Mutations in a nanobody designed against a Campylobacter GTP cyclohydrolase 1 type 2 homolog

The target was the GTP cyclohydrolase 1 type 2 homolog from Campylobacter. The site was largely helical, with contributions from loops and a strand. All structures and outcomes described here were computed, and none was measured experimentally.

Target sequence: MKTGEIYEILNATAPFCDAEAWDNSGLMLGNLDDEISKIYLSLDVTSELVREAEADSLFVVHHPLIFSPLKSLDPRLYPANLIYDMIRKNISLIAMHTNFDKHVLNGFVAREILKFEITDEREFLVFMRADLSFEALCAQIKRKLGIEHLRAVKTKNFIRNIALCTGSGSELNQSLGVDCFITGDIKYHAALQNLENGVSLIDINHFESERYFGRALAPFLQKSEIEVIISEQKNPFTYY

Starting nanobody sequence: EVQLVESGGGLVQAGGSLRLSCVASGIDLEDDLLAWYRQPPGNERDWVATIVDEVTTYADSVKGRFTVSRDNAKNTLYLQMNSLEPEDTATYYCWDVSKRIWGQGTLVTVSS

Co-folded model of the target and the binder:
Amino acid sequence: MKTGEIYEILNATAPFCDAEAWDNSGLMLGNLDDEISKIYLSLDVTSELVREAEADSLFVVHHPLIFSPLKSLDPRLYPANLIYDMIRKNISLIAMHTNFDKHVLNGFVAREILKFEITDEREFLVFMRADLSFEALCAQIKRKLGIEHLRAVKTKNFIRNIALCTGSGSELNQSLGVDCFITGDIKYHAALQNLENGVSLIDINHFESERYFGRALAPFLQKSEIEVIISEQKNPFTYY
Amino acid sequence: EVQLVESGGGLVQAGGSLRLSCVASGIDLEDDLLAWYRQPPGNERDWVATIVDEVTTYADSVKGRFTVSRDNAKNTLYLQMNSLEPEDTATYYCWDVSKRIWGQGTLVTVSS
């Protein structure tokens, strides 16, 4: 089976042209005419994934391994070390990043994982009805995402509506008209601004909010003739 | 002979509804990944919606207005189009993405 056939399926799932202008979604290593034997789905390319993968495979990842233009390739350093190893194994790479966030991932996490009633979807944002106390909302999110401890900014006791963006979405919190905004990678000053503006926040972490990438994508690929493997990636953070 | 045939297009007023059908012959749609695309006059073919099993995805321009569904017993893919706007005017194509087979298209014209 050729990489180009999988590329067409992915493009029909979430068009690559819908990725943000600053993004690097699409074919990143290899070419569309390459023959491939297996597909690995992962949040990122990691050394463990490259080591375990069969030669002549295709990786479909959420986060582009090559995000900014490379001026040099030092094989001792990330990401070049992984690029060299993948080339040696004849592994192709496609990223499904912001186009996938828009069309599939945020909606999947809201609908299938968190299971709130969706009231609207716009680009990266999913709007939902909560109708919970702040403490009950946090408890449900911890349980559904498997997060032991949340960072949060509480400004209201009762939360009627919420907005979600998985990963790092603090910049999207601009007059959304919700009681609580939920995203990952919330920086200190974003938290302070929202505290002072009376907007509640819940930090769901980047990894824990997006690790569902393979589960969300697999249904679109598992009808193909080729074996699809969902790779488990470890959280780069360890908590002490 | 394998083919996909779309039907249900036509002229409709803005705000109206149409239901498009795509009937497969010579193949079974079953569990295939299926999509609707549209080509506005003078423009390139744009993605509209995709379905696999019970999972659906939609272009932002049609979310909340269009619904893709399938009936495996009738070997048919559907597109229910509500709240139609003049910008929805296009030739609509079904695509069996899994088997790489396109239909021939059905014209939808939405008048203001």

Residues were numbered sequentially along each chain, not by an antibody scheme. Each step was made on the running best and compared with it, and mutations were carried forward only when the variant ranked higher.

The first step changed binder aspartate 53 to asparagine in CDR2, where the aspartate formed a salt bridge with target Lys223. The variant ranked lower. It could not be placed reliably on the target, but since asparagine is similar in size and neutral, the lost charge was the likely cause.

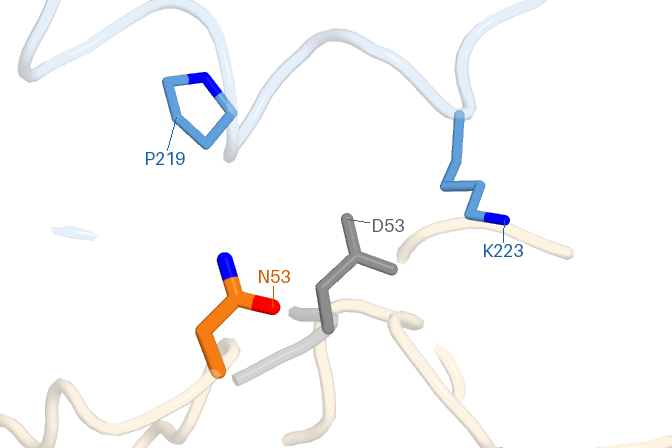
Aspartate 53 to asparagine, with the old side chain gray, the new one orange, and target Pro219 and Lys223 blue. These views use one predicted model apiece and draw its polar contacts as dashes; the text counts only contacts that most of the models share.

In CDR1, leucine 33 to glutamate replaced a side chain that rested against target Phe220. This design was predicted to bind far more weakly. Its position was uncertain, though a carboxylate would probably be costly to bury beside an aromatic ring.

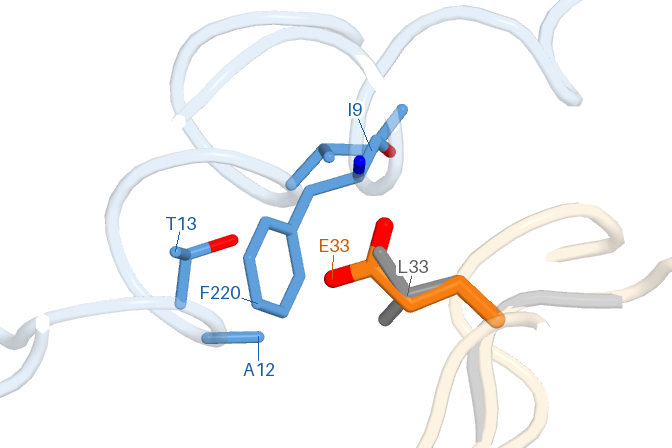
Leucine 33 to glutamate, overlaid on the earlier pose, with target Ile9, Ala12, Thr13 and Phe220.

Leucine 33 to phenylalanine altered the same contact with target Phe220. It came out far behind in the prediction, with no dependable pose. Hydrophobicity alone was apparently insufficient, and the rigid ring may have been too large for the space.

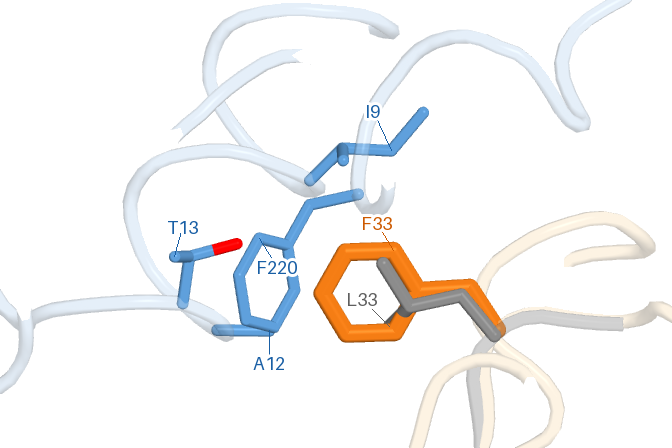
Leucine 33 to phenylalanine, overlaid on the earlier pose, with target Ile9, Ala12, Thr13 and Phe220.

The next mutation was threonine 57 to valine in CDR2. The threonine hydrogen-bonded to the backbone of target Thr13 and lay against Phe220. The variant ranked higher and became the running best. Val57 kept the Phe220 contact without the hydrogen bond, while binder Asp60 gained a bond to the backbone of target Glu123. Exchanging a hydroxyl for a methyl preserved the shape and probably suited the aromatic neighbour better.

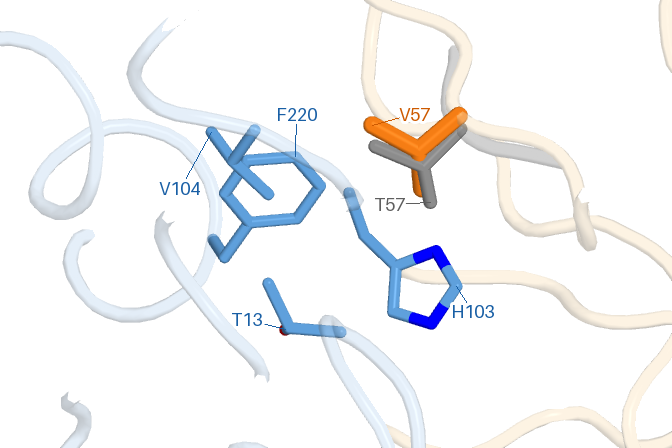
Threonine 57 to valine, with target Thr13, His103, Val104 and Phe220.

Leucine 33 to asparagine was then paired with arginine 100 to glycine in CDR3. The leucine touched target Phe220, and the arginine by now formed a salt bridge with target Glu8. Predicted binding was far weaker, and no reliable complex emerged. A polar amide in a nonpolar contact, the lost charge pair, or both could have been responsible.

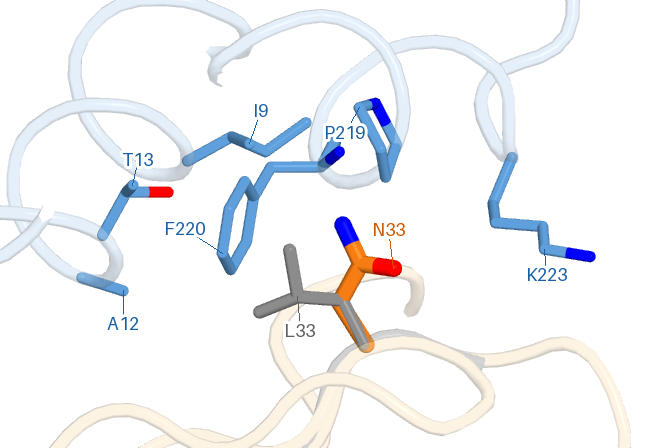
Leucine 33 to asparagine, superimposed on the earlier pose, with target Ile9, Ala12, Thr13, Pro219, Phe220 and Lys223.

Another step combined aspartate 31 to glycine with leucine 33 to isoleucine. These CDR1 residues had, respectively, a salt bridge to target Lys223 and a contact with target Phe220. The pair ranked far lower and left the pose unresolved. Glycine removed a charge and isoleucine moved the side-chain branch nearer the backbone, but their effects could not be separated.

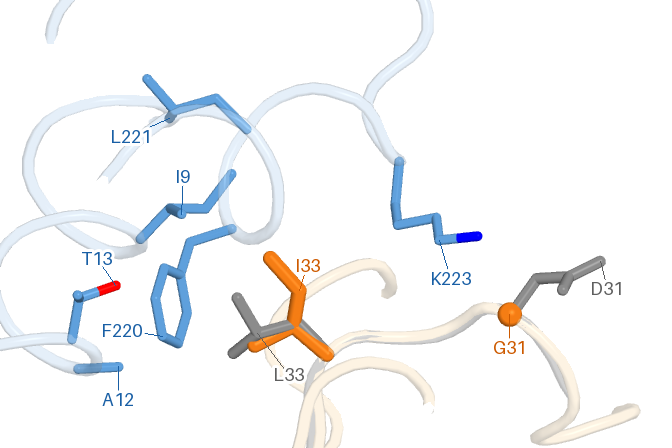
Aspartate 31 to glycine and leucine 33 to isoleucine, overlaid on the earlier pose, with target Ile9, Ala12, Thr13, Phe220, Leu221 and Lys223.

Valine 55 to isoleucine lengthened a CDR2 side chain that touched target Phe220. The design was predicted to bind more tightly, and the mutation was kept. Ile55 reached target Pro219 as well as Phe220, suggesting that the extra carbon covered more of this nonpolar helical surface.

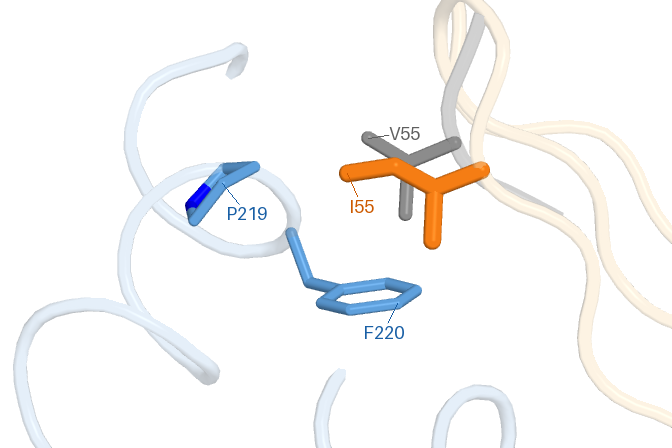
Valine 55 to isoleucine, with target Pro219 and Phe220.

Also in CDR2, threonine 50 to isoleucine replaced a residue hydrogen-bonded to the backbone of target Ala12. The variant fell far behind in the prediction and had no trustworthy placement. Unlike the hydroxyl at position 57, this one may have been needed to satisfy the target backbone, although the added bulk could also have mattered.

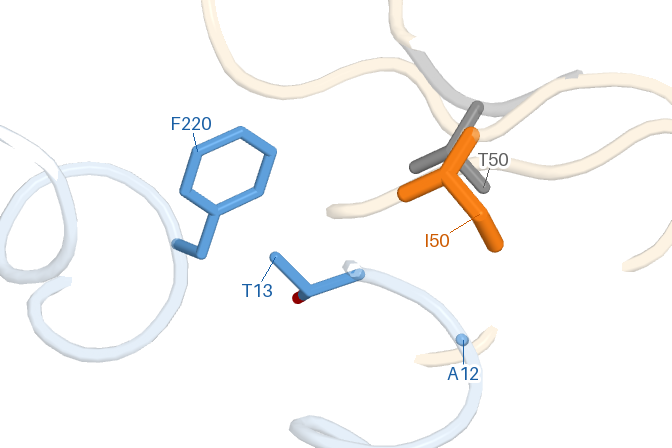
Threonine 50 to isoleucine, superimposed on the earlier pose, with target Ala12, Thr13 and Phe220.

Leucine 33 to isoleucine was next combined with arginine 100 to glycine, changing the residues that met target Phe220 and Glu8. The result ranked far lower. Ile33 contacted target Ile9 instead of Phe220, and Gly100 made no consistent contact. Either loss might explain the result, as neither mutation was tried alone.

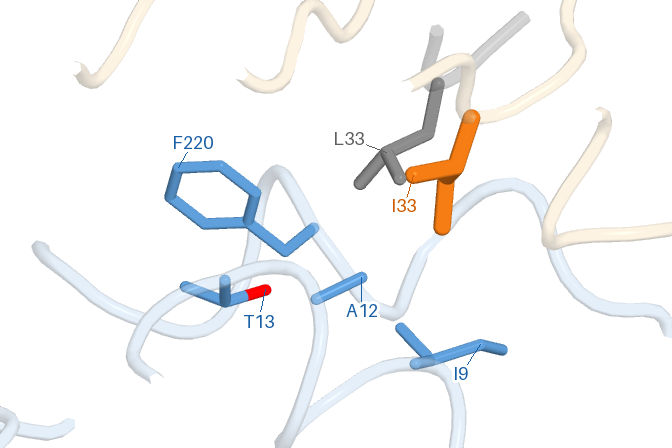
Leucine 33 to isoleucine, with target Ile9, Ala12, Thr13 and Phe220.

Two CDR2 mutations followed together, valine 52 to alanine and tyrosine 58 to lysine. The valine touched target Pro219, Phe220 and Lys223, and the tyrosine's backbone hydrogen-bonded to target His103. The variant came out ahead in the prediction, so both were carried forward. Ala52 retained only Phe220, Lys58 merely grazed His103, and binder Leu33 gained a contact with Lys223. These contacts did not readily explain the gain, and neither mutation could be credited individually.

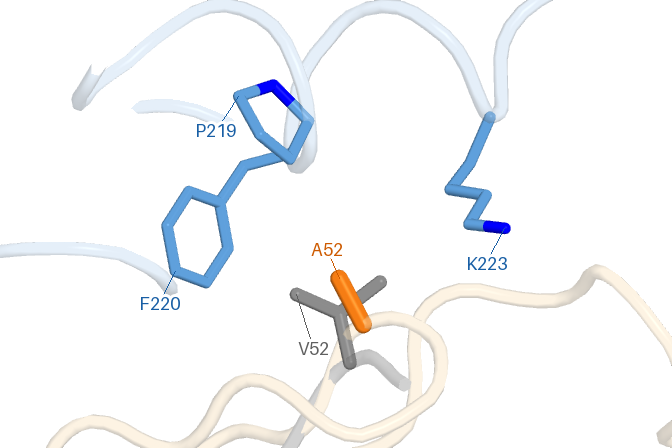
Valine 52 to alanine, with target Pro219, Phe220 and Lys223.

The next step joined aspartate 31 to asparagine with aspartate 53 to asparagine. In the running best, Asp31 only brushed target Lys223, whereas Asp53 formed a salt bridge with it. The design was predicted to bind more weakly. Asn31 lay against Lys223, and Asn53 had just a marginal contact with target Gln222. Elsewhere in the binder, Asp32 took up a salt bridge with Lys223, Leu33 lost its contact with that lysine, and Arg100 met target Glu5. The replacement bridge apparently did not make up for removing two negative charges.

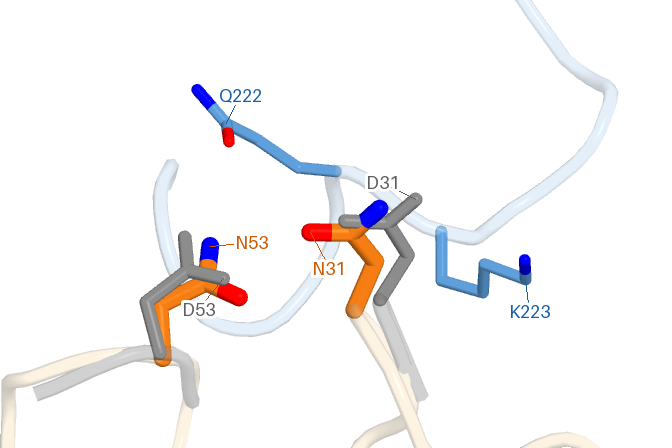
Aspartates 31 and 53 to asparagine, with target Gln222 and Lys223.

Valine 57 to tryptophan was tried with valine 97 to serine. Val57 sat against target Val104 and Phe220, and Val97, in CDR3, against target Ile9 and Ala12. This combination ranked far below the running best, and its binding geometry was uncertain. Tryptophan may have crowded the interface, serine may have weakened a hydrophobic contact, or both.

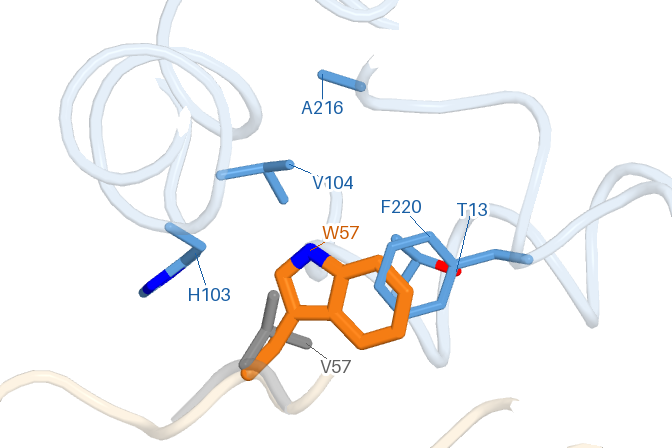
Valine 57 to tryptophan, overlaid on the earlier pose, with target Thr13, His103, Val104, Ala216 and Phe220.

Serine 98 to tyrosine changed a CDR3 residue that scarcely reached target Lys223. Tighter binding was predicted, and the variant became the running best. Tyr98 contacted target Ile9, Lys223 and Ser224 and hydrogen-bonded to the backbone of Phe220. Binder Asp31 gained close contact and a salt bridge with Lys223, while Leu33 lost touch with it. The tyrosine probably filled space that serine had left open, spanning two segments of the target.

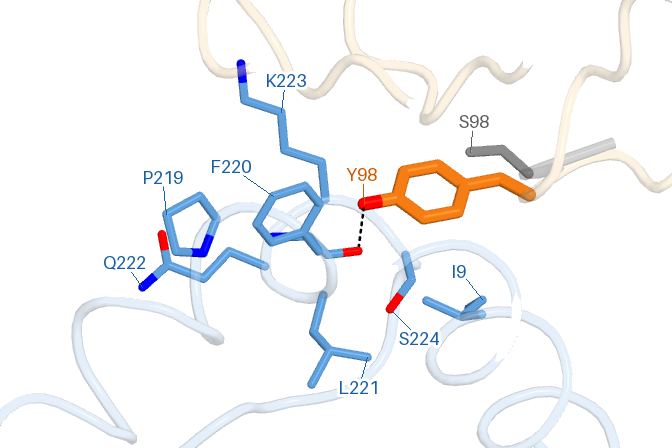
Serine 98 to tyrosine, with target Ile9 and Pro219 through Ser224.

Aspartate 31 to lysine reversed the charge of a residue now nestled against target Lys223 and salt-bridged to it. The variant came out behind in the prediction. Lys31 made only glancing contact with Lys223, consistent with an attraction having been replaced by repulsion.

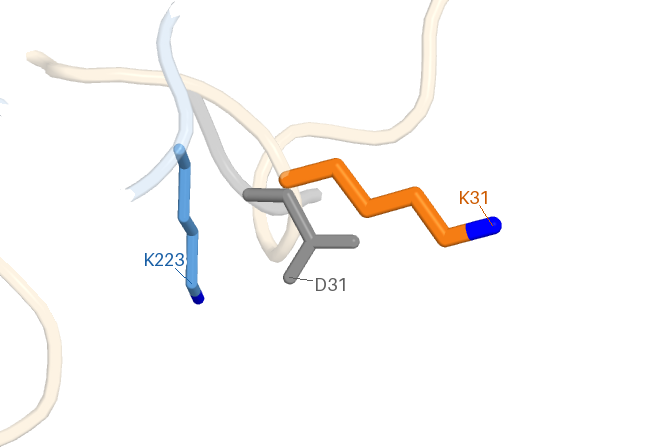
Aspartate 31 to lysine, with target Lys223.

Valine 97 to threonine put a hydroxyl on the side chain that touched target Ile9 and Ala12. The design ranked far lower and could not be positioned with confidence. Because the two residues have nearly the same shape, polarity against this nonpolar patch was the likely problem.

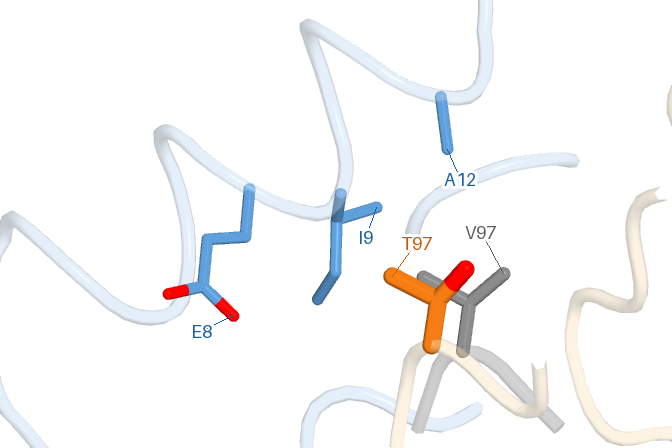
Valine 97 to threonine, with target Glu8, Ile9 and Ala12.

The best design overall carried valine 52 to alanine, valine 55 to isoleucine, threonine 57 to valine, tyrosine 58 to lysine and serine 98 to tyrosine. It ranked far higher than the starting nanobody, and its interface was predicted with confidence.

Final nanobody sequence: EVQLVESGGGLVQAGGSLRLSCVASGIDLEDDLLAWYRQPPGNERDWVATIADEITVKADSVKGRFTVSRDNAKNTLYLQMNSLEPEDTATYYCWDVYKRIWGQGTLVTVSS

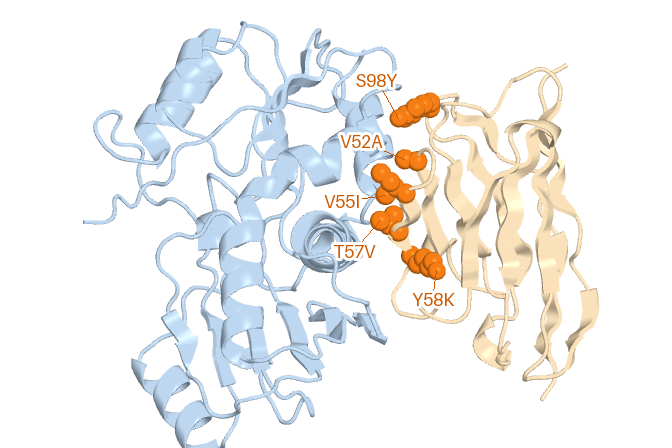
The final complex, with the target pale blue, the binder pale orange and the mutated side chains as orange spheres.

The predictions favored a binder that surrounded target Phe220 with aliphatic side chains: Leu33, Ile55, Val57 and Ala52, the last tested only alongside Lys58. They also favored nonpolar Val97 against target Ile9 and Ala12, and a tyrosine at binder position 98, offering both a ring for packing and a hydrogen bond. Binder Thr50 and framework Trp47, which was never varied, bonded to the backbone of target Ala12, and acidic residues were preferred at binder positions 31 and 53 beside target Lys223. The changes to avoid were removing or reversing those charges, making position 97 polar, putting isoleucine at 50, and replacing Leu33, which ranked far lower in every variant tried. Glycine at 100 and tryptophan at 57 were also suspect, although each appeared only in combination with another mutation.